# Nanobody substitutions against a Bacteroidota Primase C-terminal 2 domain-containing protein

Target sequence: MTFSEFQDSLQNDQPPAGLSDALRALWYAGKDDWDRSHDVAQDIHTPDGSWIHAYLHRWEGDDWNANYWYRRAGRTMPKTSLKEEWKQITETILSI

Starting nanobody, numbered sequentially along the chain: QVQLQESGGGLVQPGGSLRLSCAASGSIFGFSTIGWYRQVPGKERELVATITFIDVIKFADSARGRFTISRGNAKNTVYLQMNNLKPEDTAVYYCWSERRIRGITETWGQGTQVTVSS

Here is the predicted structure of the unmutated complex.
């Protein structure tokens, strides 16, 4: 699945079948549904899950909690916009 | 604490154009789904268009092809560009936002009148 196909799927009311948990969390984030994105992401116990979790806390403005999860992902809080980071996370996960 | 202020309404002839602006004050406006609803007296408010934080856009059928929605550079402003206006587009247009963080919070602007008449 390409980034363009993933982004186009956000026009639908339901995520595409067969998305990984990480992609499903990002799909809900793309729908501006923080609660569902966070529910999915909090159960992903990988660096990618930690990165998505950090993104969500940056989105809500909880910088302390966001920094905790960035560290667990092996990253630091970026200076780019939330939209740019969402794209970066999604493209990174789709490429792997 | 988010407050929404619409502007850009007015009187226009059929076939004309208007650009509505919605400016937010207070907290994180750019982290919400933002949209426009309209209301004709005696009827329910109806969706016109929405835009998510990552610029996913939806239009009502009545708006598709004639209206566009976009975010301003400042992230705290959303625009509704209305082209080829028709008398049936006459309504009060409301900016609306929805934030889905630990529950659902809606915020409505005060509305701006759009009148399409000869």
């Amino acid at each position: 699945m390409t980034f363009s196909e993933f982004q186009d799927s956000l026009q639908n009311d339901q995520p595409p079948a067969g998305l990984s948990d990480a992609l499903r969390a990002l799909w809900y984030a793309g729908k501006d549904d923080w609660d569902r994105s966070h529910d999915v992401a909090q159960d992903i116990h990988t660096p990618d899950g930690s990165w998505i979790h950090a993104y969500l806390h940056r989105w809500e403005g909880d910088d302390w909690n966001a920094n905790y999860w960035y560290r667990r992902a092996g990253r630091t809080m970026p200076k780019t916009s939330l939209k740019e980071e969402w794209k970066q996370i999604t493209e990174t996960i789709l490429s792997i | 604490q988010v407050q929404l202020q619409e502007s850009g309404g007015g009187l226009v002839q059929p076939g004309g154009s208007l650009r509505l602006s919605c400016a937010a004050s207070g907290s994180i406006f750019g982290f919400s789904t933002i949209g426009w609803y309209r209301q004709v007296p005696g009827k329910e408010r109806e969706l016109v268009a929405t835009i998510t934080f990552i610029d996913v856009i939806k239009f009502a059928d009545s708006a598709r092809g004639r209206f566009t929605i976009s975010r301003g550079n400042a992230k705290n402003t959303v625009y509704l560009q209305m082209n080829n206006l028709k008398p049936e587009d006459t309504a009060v247009y409301y900016c609306w936002s929805e934030r889905r963080i630990r529950g659902i919070t809606e915020t409505w602007g005060q509305g701006t009148q759009v009148t399409v008449s000869s």

All structures and binding effects described here are computed, not measured.

## The CDR loops around target W59, D32 and W86

Q: What happens when the binder takes F31D in CDR1 and I54L in CDR2?

A: Predicted affinity falls. In the baseline, the best design so far, binder F31 rests against target W59 and makes a backbone hydrogen bond to it, while binder I54 nestles among target G30, K83 and W86. Aspartate gives up an aromatic surface, and leucine shifts a branch point. The candidate cannot be placed reliably, so neither can be singled out.

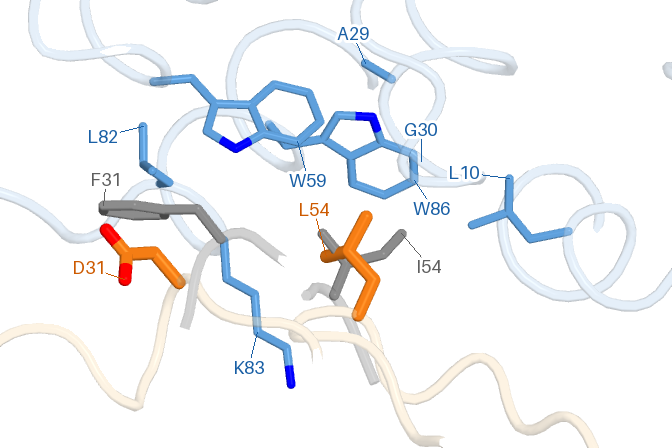
Binder F31D and I54L near target G30, W59, K83 and W86, with old side chains gray, new ones orange and target residues blue. Each close-up shows one of several predicted models, with close polar atoms joined by dashes; the text counts only contacts that most of the models share.

Q: How does the binder fare with T33D in CDR1 and K58F in CDR2?

A: The pair is expected to reduce affinity sharply. Binder T33 hydrogen-bonds to target D32, which an aspartate could repel. Binder K58 lies near the like-charged target K31 but forms a salt bridge with target D13, something phenylalanine cannot do. With no dependable model of the complex, these remain inferences.

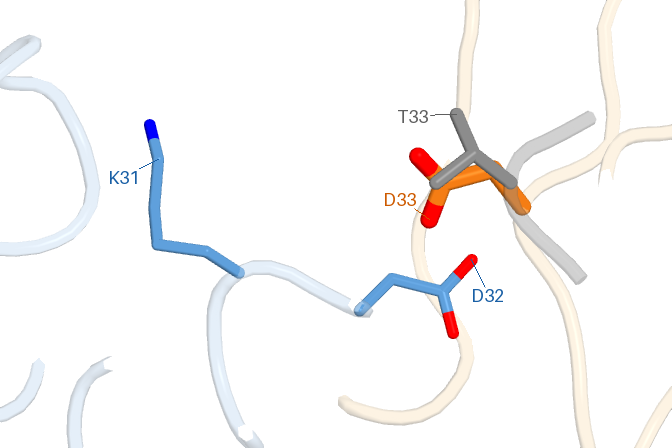
Binder T33D beside target K31 and D32.

Q: And with I57V in CDR2 and R100Y in CDR3?

A: Predicted affinity drops steeply, and the binding geometry is uncertain. Binder I57 hydrogen-bonds to target Q11 through its backbone, which valine could also do. Binder R100 forms a salt bridge with target D33 and backbone bonds with target W34 and D35. Losing a positive charge beside these acids is the likelier cost.

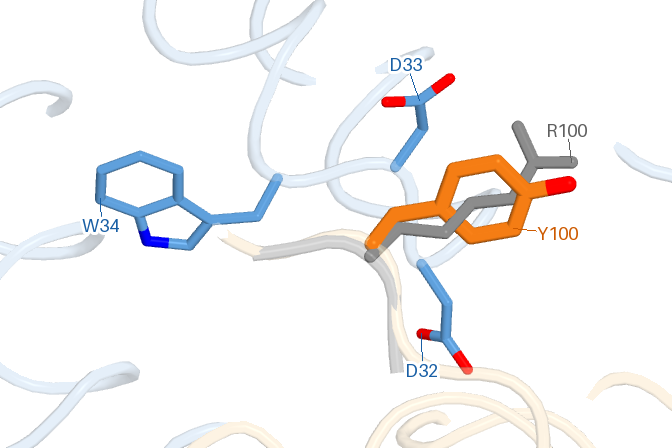
Binder R100Y beside target D32, D33 and W34.

Q: What follows from pairing binder T33R with I54L?

A: This candidate is expected to reduce affinity and yields no trustworthy pose. Arginine complements target D32 in charge, but may be too long to replace threonine's close hydrogen bonds. Leucine may fit poorly against target G30, K83 and W86, although it has again been tested only with a partner.

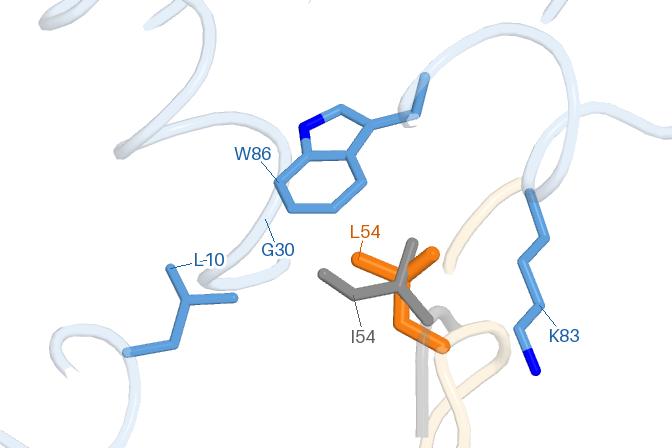
Binder I54L among target L10, G30, K83 and W86.

Q: What about binder I57Q with R100F?

A: A large fall in affinity is predicted, again without a settled pose. Glutamine could in principle keep the backbone bond to target Q11, whereas phenylalanine cannot keep the salt bridge to target D33. As with tyrosine, a ring seems a poor match for this acidic stretch.

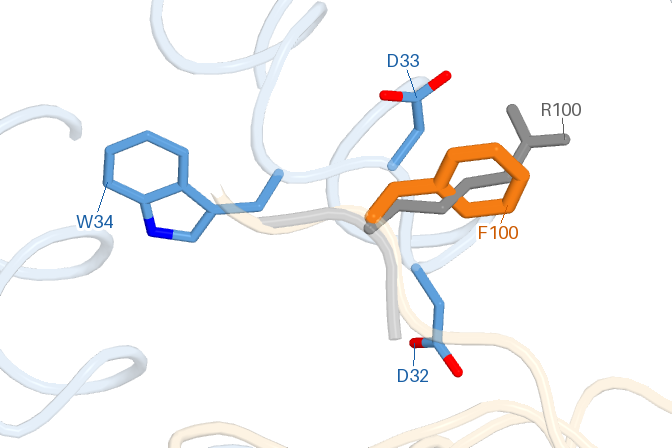
Binder R100F beside target D32, D33 and W34.

Q: What do binder F31R, I54V and, in CDR3, E98K do together?

A: They are expected to enhance affinity, and all three enter the baseline. Binder R31 keeps the backbone bond to target W59, adds hydrogen bonds to the backbone of target R58 and W59, and leans on target L82. The smaller V54 retains isoleucine's contacts. Binder E98 had no steady contact, while K98 grazes target D32 with a complementary charge.

Binder F53 also gains contact with target W59, though binder T52 and F53 lose their links to target D32, and I57 its bond to target Q11. The new arginine bonds may contribute, but no substitution is isolated.

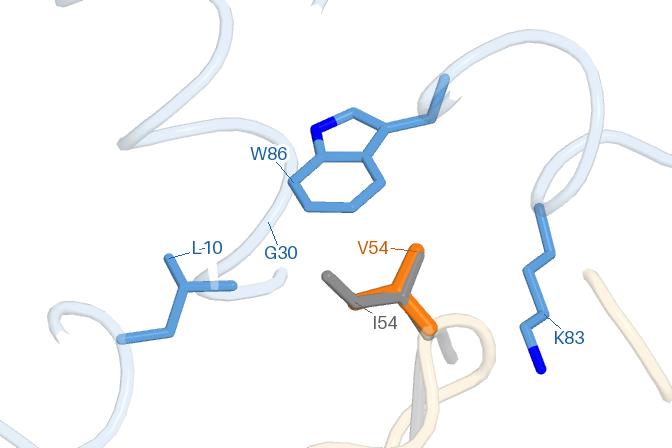
Binder I54V among target L10, G30, K83 and W86.

## The target's L10, W34 and L82 surfaces

Q: Where do binder V56I, I57H and I101G lead?

A: Predicted affinity falls far below the baseline. Binder V56 sits against target L10, I57 only brushes target Q11, and I101 covers target W34 and E60. Glycine removes that cover and may loosen CDR3, while isoleucine could crowd target L10. The model is too uncertain to distinguish these possibilities.

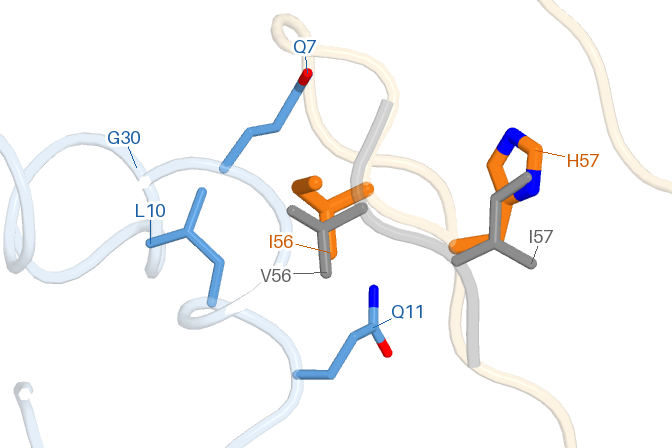
Binder V56I and I57H near target Q7, L10, Q11 and G30.

Q: Suppose the binder's CDR3 takes K98E, R100L and I101T?

A: The expected result is much lower affinity, with no reliable placement. Binder K98 and R100 lie beside target D32 and D33 respectively, so the loop turns more negative next to acids. Threonine also offers target W34 less hydrophobic surface than isoleucine does. Any of these could contribute.

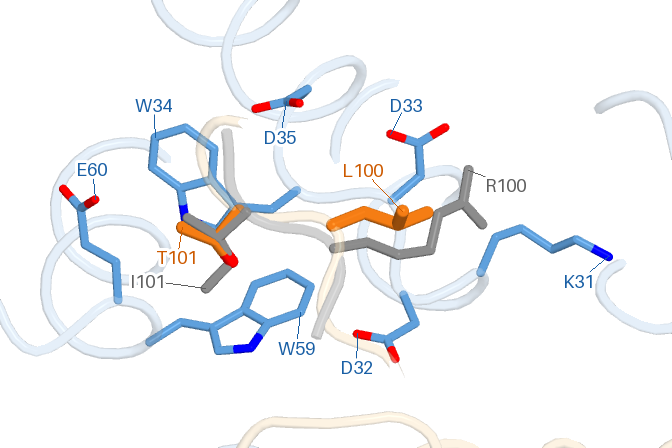
Binder R100L and I101T near target D32, D33, W34, D35 and E60.

Q: What comes of adding a hydroxyl with binder F53Y, alongside T33S?

A: Predicted affinity holds about level, so the baseline stays. Binder S33 preserves threonine's hydrogen bond to target D32 and adds a backbone bond. Binder Y53 keeps the contacts with target W59 and L82, touches target D32, and hydrogen-bonds to target Y55 and the backbone of A29. Extra bonds need not bring a gain, perhaps because polar groups must shed water to form them.

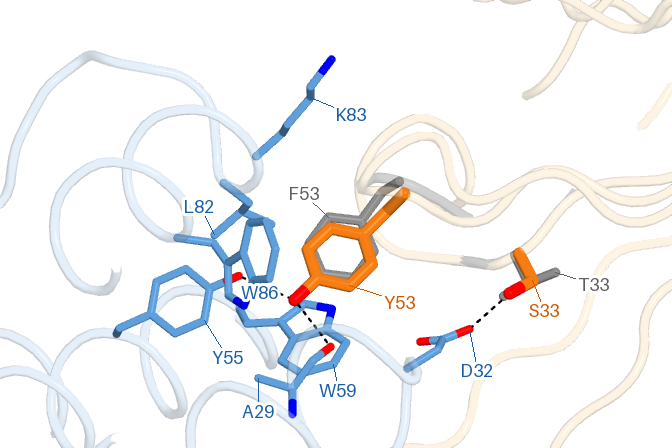
Binder F53Y and T33S near target A29, D32, Y55, W59 and L82.

## CDR1 and its neighbors along target S81 to K83

Q: How does the binder respond to G30D with R31G?

A: Predicted affinity rises, and this becomes the baseline. Binder G30 hardly reached target L82, but D30 lies against target S81 and L82 and hydrogen-bonds to the backbone of L82 and K83. These residues begin a helix, where exposed backbone NH groups commonly welcome a carboxylate. Binder G31 gives up arginine's side-chain contacts yet keeps the backbone bond to target W59.

Elsewhere, binder T52 and K98 gain bonds to the backbone of target G30 and D32 respectively. Binder R100 loses its salt bridge to target D33, so that particular pairing appears dispensable.

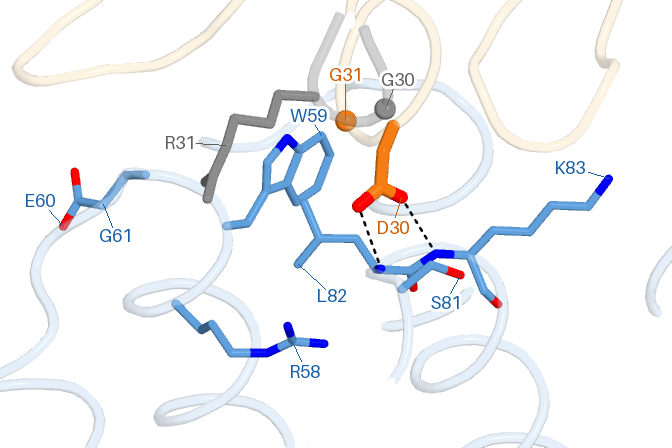
Binder G30D and R31G near target R58, W59, S81, L82 and K83.

Q: What is the effect of binder D30N, S32D and V56W?

A: They are expected to reduce affinity greatly. Neutral binder N30 keeps the bond to the target L82 backbone but loses the one to K83. Binder S32 skimmed target D32, whereas its acidic replacement has no steady contact. Binder W56 adds a bond to the target L10 backbone and touches target K31, but the new bonds from binder T52 and K98 vanish, suggesting that the added bulk or charge disturbs the fit.

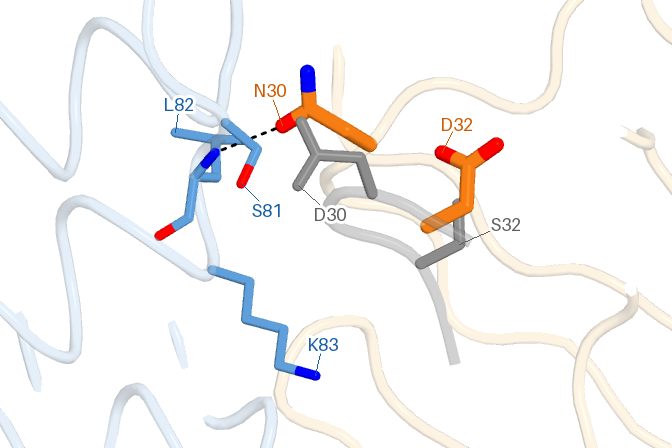
Binder D30N and S32D, with target S81, L82 and K83.

Q: And if the binder carries D30E, G31V and R99Y?

A: Affinity is predicted to fall steeply. Binder E30 keeps the charge but loses aspartate's hydrogen bonds, suggesting that length matters here. Binder V31 touches target L82 but lacks the backbone bond to target W59, and the T52 and K98 bonds disappear too. Binder position 99 makes no steady contact with either side chain.

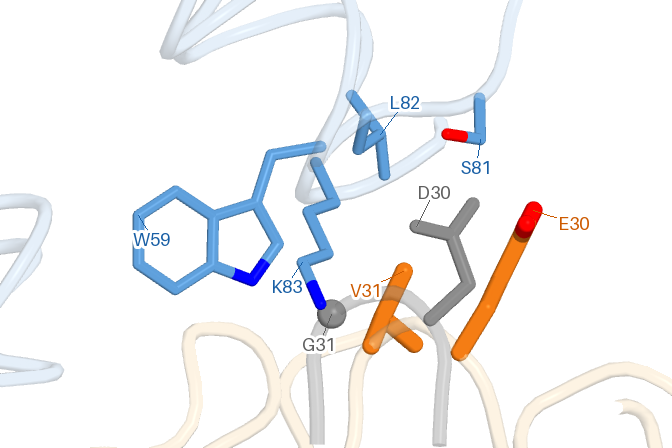
Binder D30E and G31V near target W59, S81, L82 and K83.

Q: What changes with binder I34M and I57T?

A: Predicted affinity is essentially unchanged, and neither is kept. Binder position 34 stays clear of the target, and T57 brushes target Q11 as lightly as isoleucine does. Binder K98 loses its bond to the target D32 backbone at no evident cost. Both substituted positions seem peripheral.

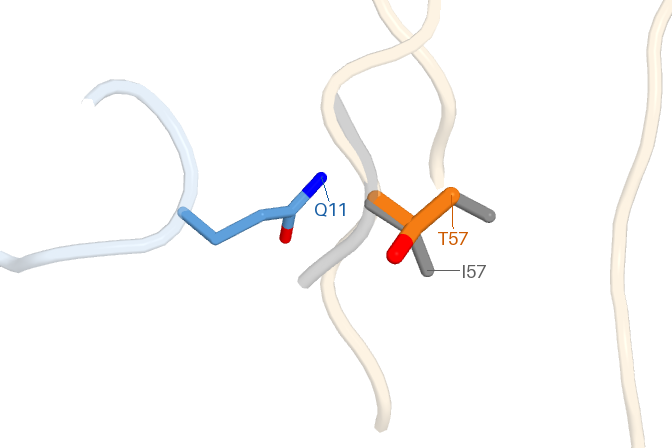
Binder I57T beside target Q11.

Q: What does binder G31K do in company with I57V?

A: Predicted affinity declines. Binder K31 reaches target L82 but loses the backbone bond to target W59, and binder D30 loses hold of target S81 and L82. Binder V57 still just skims target Q11, so lysine is the likelier cause. Positive charge alone does not seem sufficient at position 31.

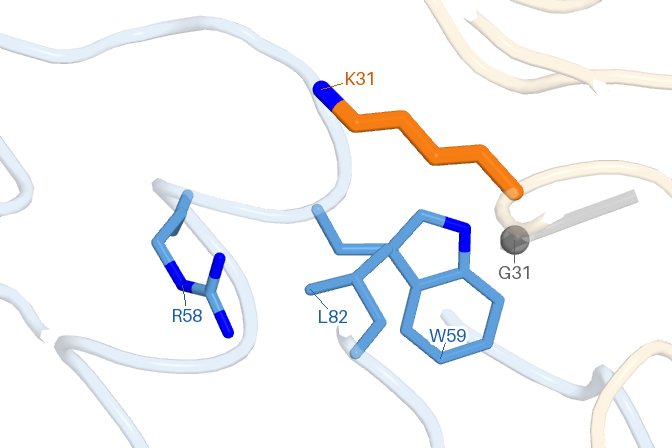
Binder G31K near target R58, W59 and L82.

Q: What about binder G31R with F53L?

A: This pair is expected to enhance affinity and is carried forward. Binder R31 keeps glycine's backbone bond to target W59, touches target L82, and bonds to the backbone of target R58 and W59. Binder D30 loses the same contacts as with lysine, but arginine's guanidinium group may compensate through its several hydrogen-bond donors. Binder L53 meets target W59, L82 and K83 just as phenylalanine did, so a ring appears unnecessary. The two contributions cannot be separated.

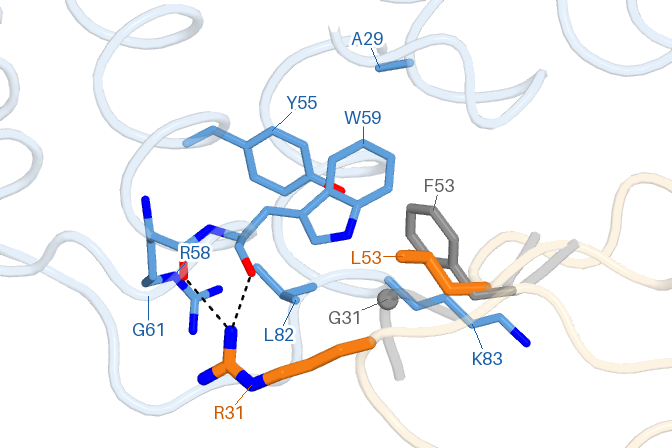
Binder F53L and G31R near target Y55, R58, W59, L82 and K83.

Q: How do binder R31D and R100G compare with that baseline?

A: Predicted affinity is far lower. Binder D31 loses arginine's hydrogen bonds and scarcely touches target W59. Binder R100 now lies against target W34 and E60 and forms a salt bridge with D35, while glycine makes only glancing contacts. Binder I101 and R102 pick up target W34 and E60 respectively, apparently without making up the loss.

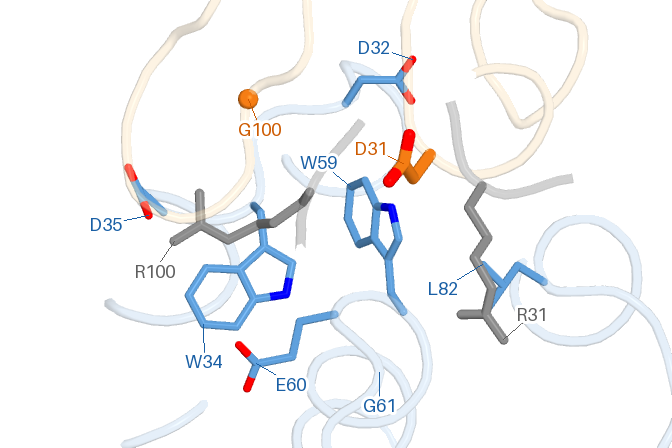
Binder R31D and R100G near target W34, D35, W59, E60 and L82.

## The whole interface

Q: Which design comes out best?

A: It is the one carrying G30D, F31R, F53L, I54V and E98K relative to the start. Its modelled interface is confident, and its predicted affinity is much higher than that of the starting nanobody.

Final sequence: QVQLQESGGGLVQPGGSLRLSCAASGSIFDRSTIGWYRQVPGKERELVATITLVDVIKFADSARGRFTISRGNAKNTVYLQMNNLKPEDTAVYYCWSKRRIRGITETWGQGTQVTVSS

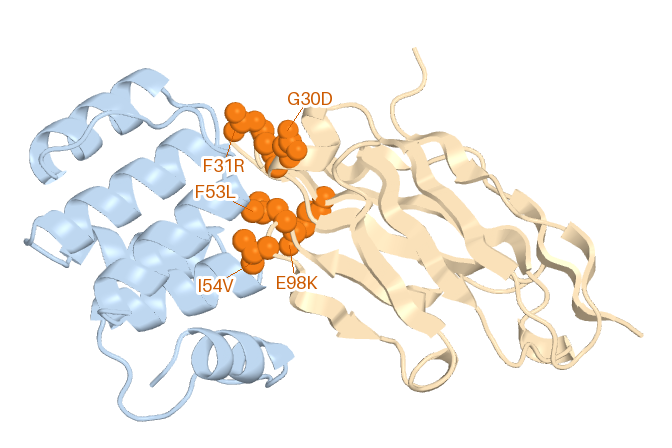
The final complex, with the target pale blue, the binder pale orange and side chains that differ from the start as orange spheres.

Q: What does this target want from a binder?

A: The predictions favor a compact hydrophobic center in CDR2, with binder L53 against target W59, L82 and K83, V54 against target G30, K83 and W86, and V56 against target L10. Binder D55 adds a salt bridge to target K83, and T52 bonds to the target G30 backbone.

In CDR1, they favor arginine at position 31, or glycine when paired with D30, both of which preserve the backbone bond to target W59. Position 33 suits a small hydroxyl side chain facing target D32. Binder D30 appears most useful beside glycine, as its contacts fade once arginine returns.

In CDR3, they favor positive charge, with binder K98, R100 and R102 pairing with target D32, D35 and D62 respectively.

They disfavor replacing binder R100, and disfavor leucine at 54, charged residues at 33, and aspartate, valine or lysine at 31. Each of these appears only alongside other substitutions, so the warnings are inferences from combinations.